# Mutations in a nanobody designed against protein-glutamate methylesterase/protein-glutamine glutaminase

Target sequence: MSLINMIFIVDDDPIHQQIARIMIERQGISTNIHVFSDAQDVLDHIRHHAEKVDSLPDLILLDLNMPVMDGWEFLDEYTAFYQDLPKRIRIFVLTSSIDEKDKERVRNYGFVSGYLTKPLSKDIIAHLS

Starting nanobody, numbered sequentially along the chain: QVQLVESGGGLVQAGGSLRLSCAASGRTSSNLYMGWFRQAPGKEREIVGAITYPRDRTYYADSVRGRVTISRDYAQNTVYLQMNSLKPEDTAVYYCAAIPASEKRSIRRLEYYDYWGQGTQVTVSS

This is the structural model for those sequences.
């Protein structure tokens, strides 16, 4: 039985994507994992399916450092429309950045549920569900 | 340690086309995200578009989308900006800029570019 129906992993690094997928699958919290290398594709997906609850993720794991659209640019665009969605999507920043300024900056986005430092661990995953 | 040299600027009539070139040299000059920026008189410098390394993912600003194409020639270590359907509003100094790919920074943000060329003037007459 899945505890989370749909998870999006947003990270340009294929090694980091695979590590996150394996850890989530090993803990059994979801079998419906979608991986995106480009954060714009996630925004496009959410906008296209904005009226279709079953097509929207329940959880997004969002990296900050990405080359085409970074996590900050994603969060800024998401600010404009997240309140119009038919459900609350839980967004956790999952990043290698240990910079306290990054952690403080994330707090400016009221819809972000937490700031997690890579690597994704068993204890972290338990708290996501 | 990276030097960027733009060429190909000049005077062109509205509706015309122009191709700008940016040759990169120096250590690690083949492992760069490359961007094109422009600055019109009295205006702030703004992104035109950019291309990543090694997968050549591109971004284009809305003001030029559909009219410009960025491409890369790895053999010559050169990035091109093809501009079509040029308008007087496109008149500006065009700059090539670069980010080391290892930094994995967004290609959209001017402040992330470590290396800059001297610029080349593009003038579009009406």
């Amino acid at each position: 039985m899945s505890l989370i129906n749909m998870i999006f992993i947003v990270d340009d690094d294929p090694i980091h994507q695979q590590i996150a997928r394996i850890m989530i699958e090993r803990q059994g919290i979801s079998t419906n994992i979608h991986v995106f290398s480009d954060a714009q594709d996630v925004l496009d997906h959410i906008r296209h399916h904005a009226e279709k609850v079953d097509s929207l993720p329940d959880l997004i794991l969002l990296d900050l450092n990405m080359p085409v659209m970074d996590g900050w640019e994603f969060l800024d665009e998401y600010t404009a429309f997240y309140q119009d969605l038919p459900k609350r999507i839980r967004i956790f920043v999952l990043t290698s950045s240990i910079d306290e300024k990054d952690k403080e900056r994330v707090r400016n986005y009221g819809f972000v549920s937490g700031y997690l430092t890579k690597p994704l661990s068993k204890d972290i995953i338990a708290h996501l569900s | 340690q990276v030097q960027l040299v733009e060429s190909g600027g000049g005077l062109v009539q509205a509706g015309g086309s122009l191709r700008l070139s940016c040759a990169a040299s120096g250590r690690t000059s083949s492992n760069l995200y490359m961007g094109w920026f422009r600055q019109a008189p009295g205006k702030e410098r703004e992104i035109v578009g950019a291309i990543t390394y090694p997968r050549d993912r591109t971004y284009y600003a809305d003001s030029v989308r559909g009219r410009v194409t960025i491409s890369r020639d790895y053999a010559q270590n050169t990035v091109y900006l093809q501009m079509n359907s040029l308008k007087p509003e496109d008149t500006a100094v065009y700059y090539c800029a670069a980010i080391p790919a290892s930094e994995k920074r967004s290609i959209r943000r001017l402040e992330y570019y470590d290396y800059w060329g001297q610029g080349t003037q593009v003038t579009v007459s009406s």

All structures and effects described here were computed from models of the binding interface, and none was measured.

## Round 1: S106K and R108Y

S106K and R108Y, both in CDR3, gave a much poorer predicted binder than the starting design. Ser106 had rested against the target's Asp70 and hydrogen-bonded to its Glu73, while Arg108 had hydrogen-bonded to the backbone of target Val68 and lain against Met69. The variant could not be placed reliably on the target. Lysine may have been too long for the serine's site, or tyrosine unable to reproduce arginine's backbone bond. The starting design remained the running best.

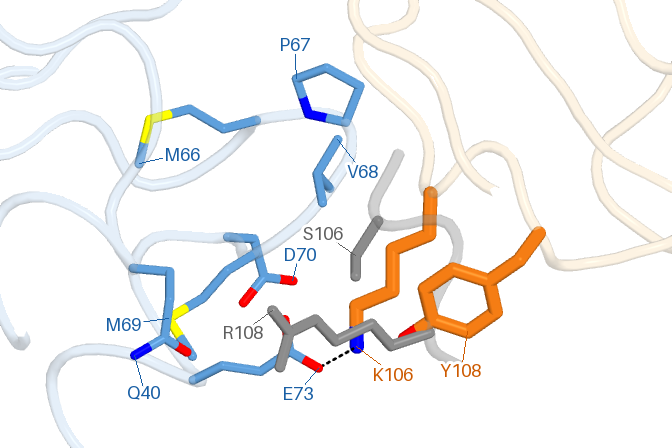
S106K and R108Y near target Val68, Met69, Asp70 and Glu73, with old side chains in gray, new ones in orange and target residues in blue. Only one of the repeated predictions is pictured each time, with dashes for its possible hydrogen bonds; only those that persist from model to model count as bonds in the text.

## Round 2: Y33K and R108E

Combining Y33K in CDR1 with R108E was predicted to be severely damaging. The nanobody's Tyr33 had leaned on target Pro67, and the variant had no dependable binding position. Lysine lacks a ring to set against proline, and glutamate would bring negative charge near the target's Glu73 while removing the hydrogen-bond donor to Val68. Either could have been responsible, and both were dropped.

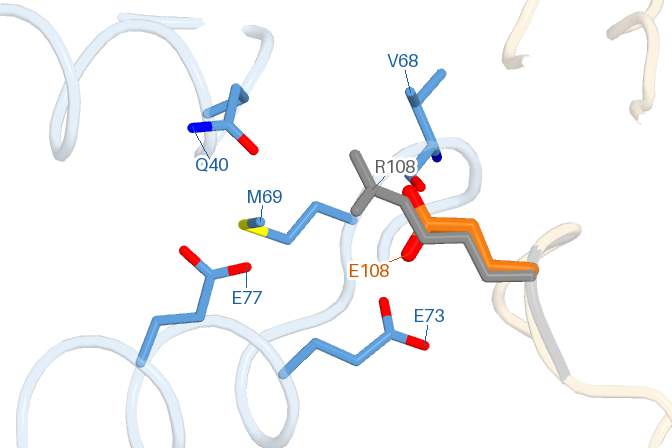
R108E laid onto the earlier design's pose, near target Val68, Met69, Glu73 and Glu77.

## Round 3: R55N and E103G

R55N in CDR2 and E103G in CDR3 together made a better predicted binder. Neither position held a consistent contact with the target before or after. Elsewhere, the nanobody's Lys104 now rested against target Asp12, already its salt-bridge partner. Glycine may have let the loop settle, or losing a glutamate may have suited this acidic surface, but the share of each mutation was unknown. Both entered the running best.

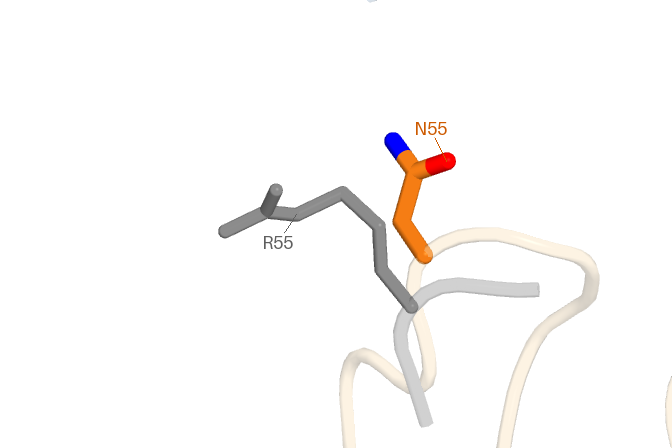
R55N, with no target residue close enough to be drawn.

## Round 4: I107A and R108D

The CDR3 pair I107A and R108D was expected to hurt greatly and was discarded. The nanobody's Ile107 had fitted against target Pro67 and Val68 and formed a main-chain hydrogen bond with Pro67. No convincing complex emerged for the variant. Alanine could in principle keep that bond but offers far less hydrophobic surface, and a short, acidic aspartate seemed an unlikely substitute for Arg108 at the Val68 backbone.

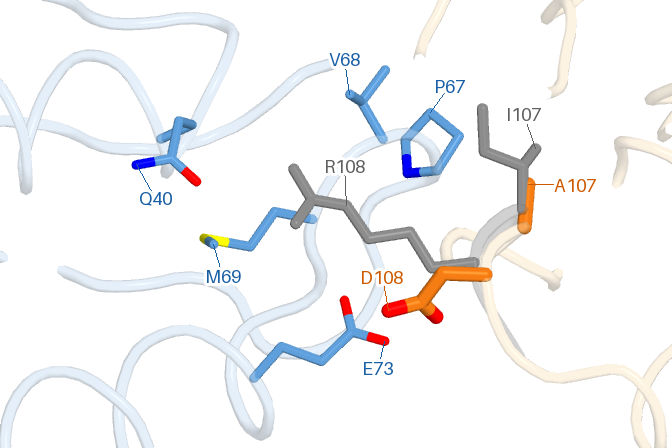
I107A and R108D laid onto the earlier design's pose, near target Pro67, Val68, Met69 and Glu73.

## Round 5: Y33R and S106L

With Y33R and S106L, the nanobody became a far poorer predicted binder, and its placement was uncertain. Arginine replaced the aromatic ring that had met target Pro67, while leucine removed the hydroxyl suited to bonding with target Glu73. A larger, nonpolar side chain beside Asp70 and Glu73 was plausibly unfavorable, although its effect could not be separated from that of Y33R. Neither was kept.

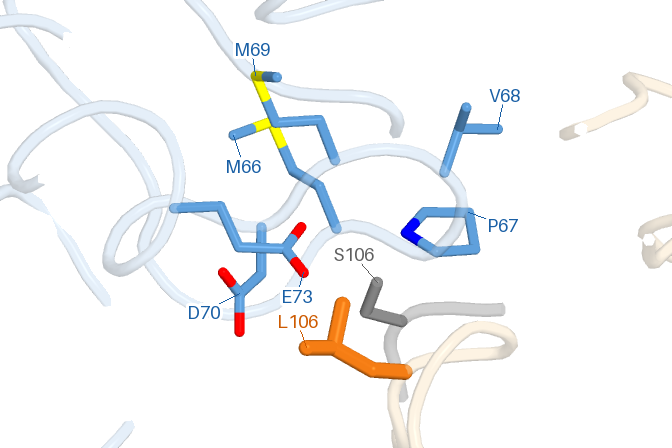
S106L beside target Met69, Asp70 and Glu73.

## Round 6: R105L and S106F

R105L and S106F, adjacent in CDR3, were predicted to do heavy damage. The nanobody's Arg105 had only grazed target Met66 and Pro67, whereas Ser106 had been in close contact with Asp70 and Glu73. The variant found no trustworthy position. Phenylalanine may have crowded the serine's site, and leucine also removed a positive charge near an acidic surface. The running best was unchanged.

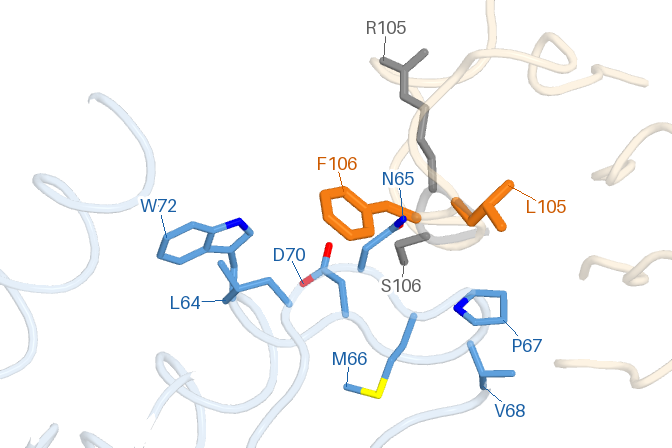
R105L and S106F near target Asn65, Met66, Pro67, Asp70 and Trp72.

## Round 7: Y33I

On its own, Y33I was expected to hurt substantially and was rejected. The tyrosine had lain against target Pro67, and with isoleucine the complex could no longer be modelled with confidence. Hydrophobicity alone was apparently insufficient here. Aromatic rings often stack well on proline, and a shorter, branched side chain may have lacked the necessary reach or flat face. That reading also fitted the lysine and arginine variants at this position.

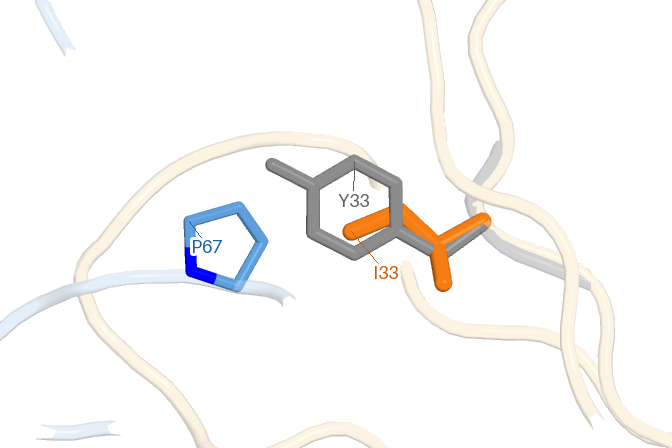
Y33I laid onto the earlier design's pose, beside target Pro67.

## Round 8: K104N

The CDR3 mutation K104N was predicted to be advantageous and joined the running best. Lys104 had rested on target Asp12 and formed salt bridges with Asp12 and Asp13. Asn104 instead made a hydrogen bond to Asp12. The contacts alone did not explain why giving up salt bridges should help. Possibly the compact amide met Asp12 without the cost of immobilizing and desolvating a long, charged side chain.

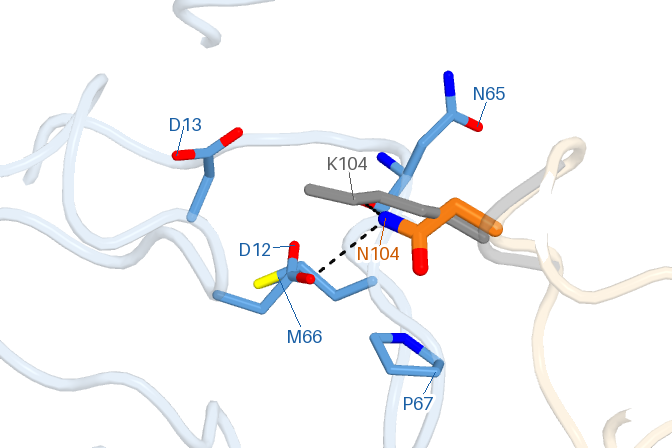
K104N near target Asp12, Asp13 and Asn65.

## Round 9: P100S

P100S produced a much poorer predicted binder and was not retained. Pro100, in the nanobody's CDR3, had made no lasting contact with the target, yet the serine variant had no reliable placement. An indirect effect on the loop was possible, but the contacts offered no explanation.

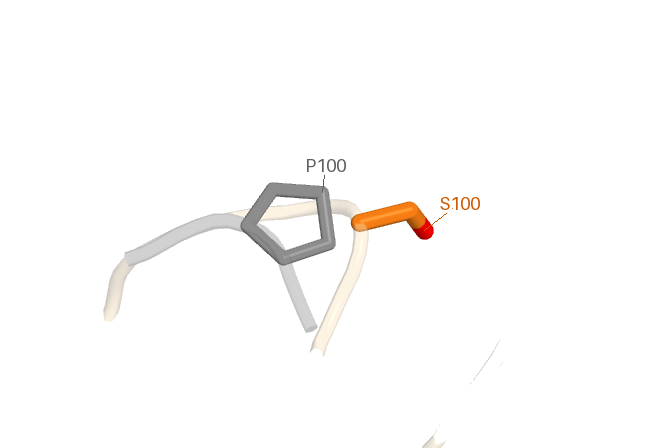
P100S laid onto the earlier design's pose, with no target residue close enough to be drawn.

## Round 10: T58M and R105Y

Pairing T58M in CDR2 with R105Y was predicted to be highly damaging. Both original residues had been peripheral, with Thr58 brushing target Val68 and the nanobody's Arg105 brushing Met66 and Pro67. The variant's position was unresolved, and such light contacts did little to explain the loss. Added bulk at 58 or lost charge at 105 might have contributed. Both mutations were set aside.

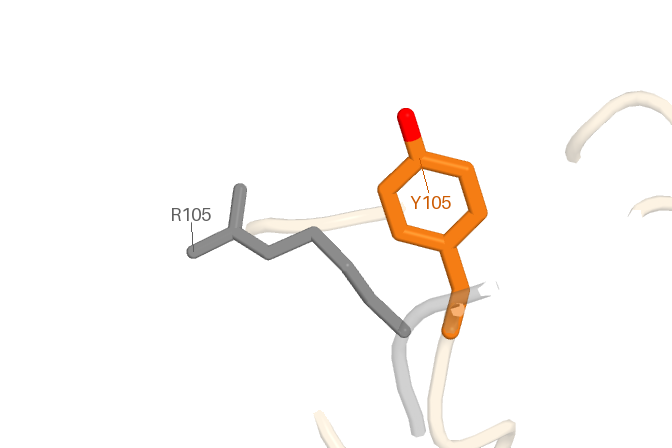
R105Y, with no target residue close enough to be drawn.

## Round 11: S106L and R109Y

S106L with R109Y, both in CDR3, was expected to hurt badly and was not carried forward. The nanobody's Arg109 had formed salt bridges with target Asp70 and Glu73, despite lying near the like-charged Arg105 of the target. No credible binding arrangement was found for the variant. The pair removed both the hydroxyl and the positive charge that had served these acidic residues, which probably left them poorly matched.

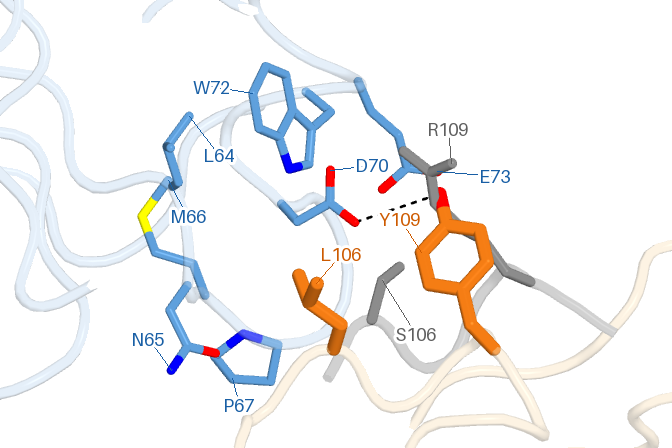
S106L and R109Y near target Asp70, Trp72 and Glu73.

## Round 12: R105K

R105K was predicted to be tolerated, with essentially no change from the running best. Lysine kept the arginine's glancing contact with target Met66 and Pro67 and also skimmed Asn65. The nanobody therefore seemed not to need arginine specifically at this position, at least when a long, positive side chain remained. The running best kept Arg105.

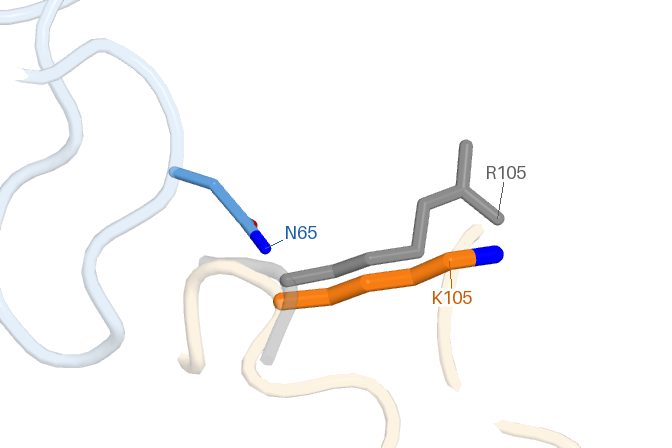
R105K beside target Asn65.

## Round 13: T52Y

T52Y in CDR2 yielded a far poorer predicted binder. Thr52 had touched target Pro67 and Val68 only lightly, whereas tyrosine pressed against both. The nanobody also gained salt bridges from its Arg57 to target Asp41 and from its Arg108 to target Glu77, but its Tyr33 lost contact with Pro67. The new ring may have displaced Tyr33 and shifted the interface, at a cost the added contacts did not repay. Threonine was retained.

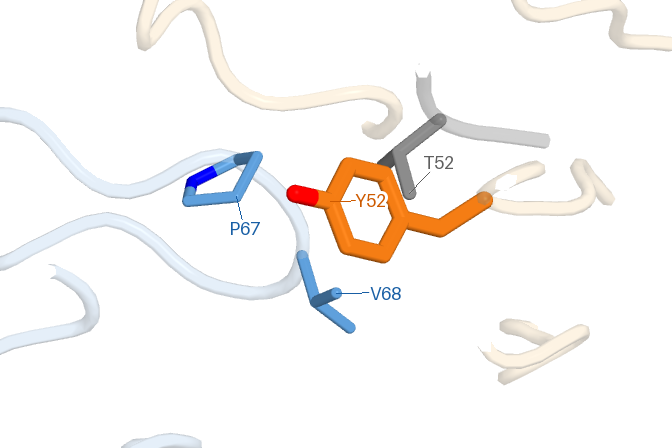
T52Y beside target Pro67 and Val68.

## Round 14: R105K and Y112F

The CDR3 mutations R105K and Y112F were expected to help, and both became part of the running best. Lys105 again skimmed target Asn65, Met66 and Pro67, and Phe112 grazed Asp70 as the tyrosine had. The nanobody's Arg109 no longer lay closely against target Glu73 but kept the salt bridge. Because R105K alone had been neutral, the gain probably came from removing the hydroxyl at 112, alone or in concert with the lysine. The contacts did not reveal why.

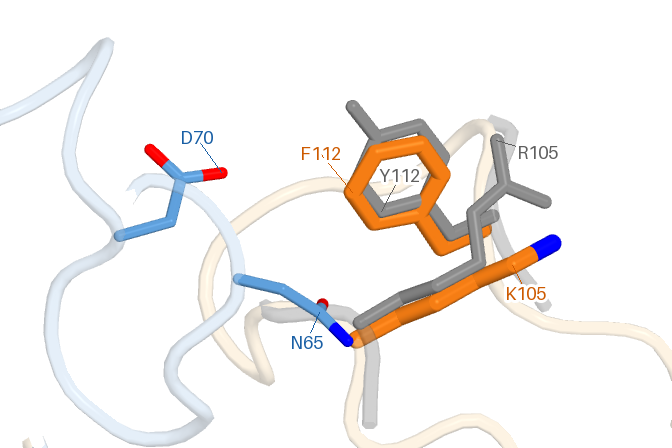
R105K and Y112F near target Asn65 and Asp70.

## Round 15: Y59V and N104Y

Y59V in CDR2 together with N104Y was predicted to be very damaging. The nanobody's Tyr59 had just reached target Val68, and its Asn104 had hydrogen-bonded to Asp12. The variant could not be positioned with any certainty. A rigid ring at 104 may have fitted poorly where lysine and asparagine had both been accommodated, or valine may have removed support from CDR2. Neither mutation was adopted.

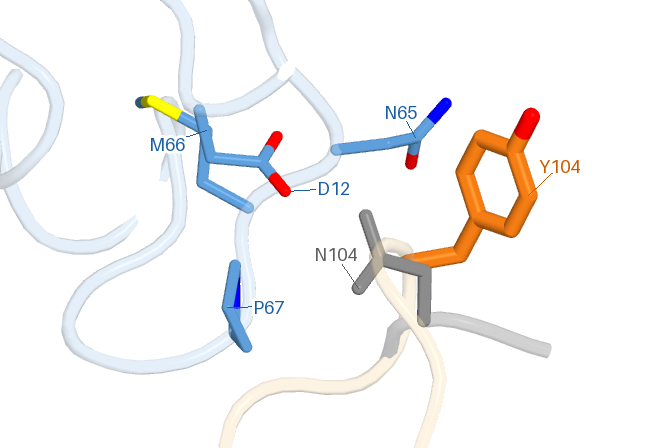
N104Y near target Asp12, Asn65, Met66 and Pro67.

## Round 16: R108K

The single mutation R108K made a much poorer predicted binder and was discarded. In the running best, Arg108 hydrogen-bonded to the backbone of target Val68 and lay along Val68, Met69 and Glu73. Lysine preserved the charge, yet the model no longer settled on a reliable complex. The site therefore appeared to depend on arginine's reach and its flat, hydrogen-bonding guanidinium group, which tyrosine, glutamate and aspartate had also lacked.

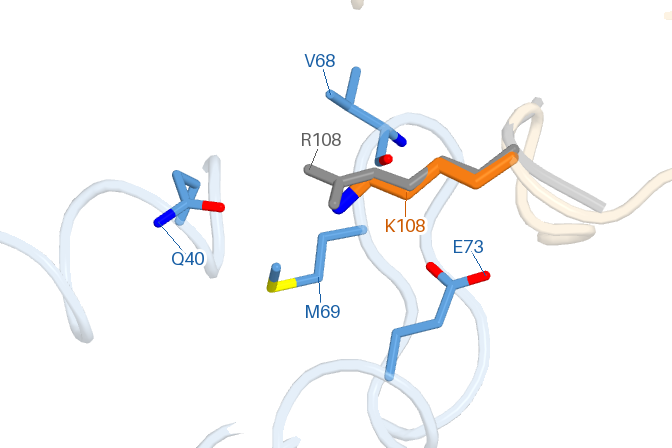
R108K laid onto the earlier design's pose, near target Gln40, Val68, Met69 and Glu73.

## Round 17: P100D and D114E

P100D and D114E, both in CDR3, were predicted to be tolerated, leaving the design about level with the running best. Neither position engaged the target consistently before or after, although the nanobody's Arg109 regained its close fit against target Glu73. Proline was evidently not indispensable at 100 in this background, and the contrast with P100S remained unexplained. The pair was not carried forward.

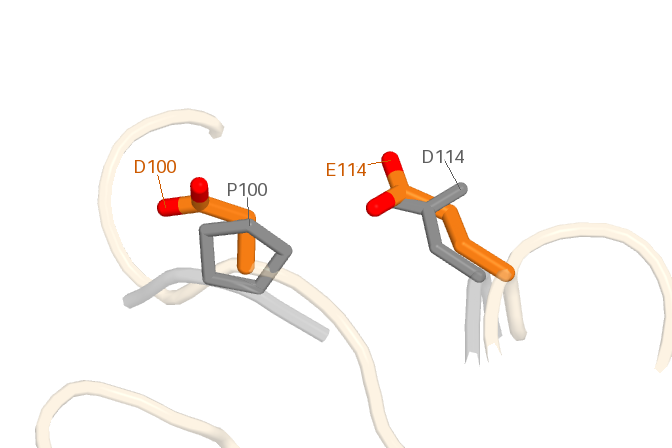
P100D and D114E, with no target residue close enough to be drawn.

## The final design

The best design overall came from round 14 and carried R55N, E103G, K104N, R105K and Y112F. It was a far better predicted binder than the starting nanobody, with a moderately confident modelled interface.

Final sequence: QVQLVESGGGLVQAGGSLRLSCAASGRTSSNLYMGWFRQAPGKEREIVGAITYPNDRTYYADSVRGRVTISRDYAQNTVYLQMNSLKPEDTAVYYCAAIPASGNKSIRRLEFYDYWGQGTQVTVSS

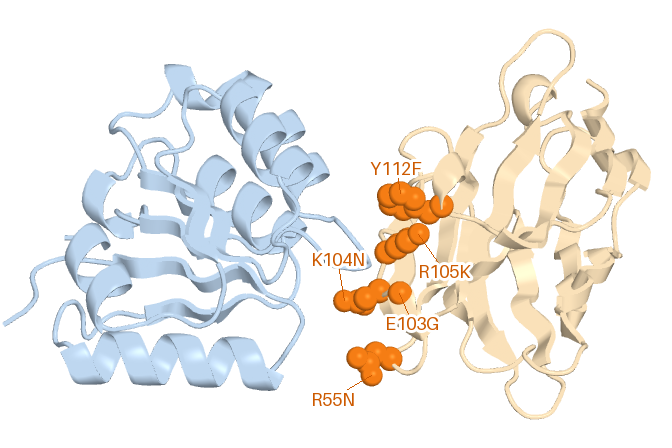
The whole final complex, with the target in pale blue, the nanobody in pale orange and side chains that differ from the start as orange spheres.

## What the predictions favored

The predictions favored a nanobody that gripped the target loop from Pro67 to Asp70. Around Pro67 and Val68, that meant the binder's aromatic Tyr33, a small Thr52, and the hydrophobic Ile107 with its main-chain hydrogen bond. Binder position 108 called for arginine to bond to the Val68 backbone, and even lysine was a poor substitute.

The target's acidic residues were met by polar or positive partners on the binder. Ser106 and Arg109 served Asp70 and Glu73, and Asn104 was preferred to lysine at Asp12. Arg57, never mutated, formed a salt bridge with target Asp38 and a hydrogen bond to the Ser37 backbone. The roles of Ser106, Ile107 and Arg109 were less certain than those of Tyr33 and Arg108, because they were only changed alongside other residues.

The models argued against replacing Tyr33 or Arg108, placing a large ring at 52, or introducing serine at 100, and every variant with a larger residue at 106 fared badly. Predicted gains came from the margins of the interface, with the central contacts left intact, and extra salt bridges were no guarantee of a better predicted binder.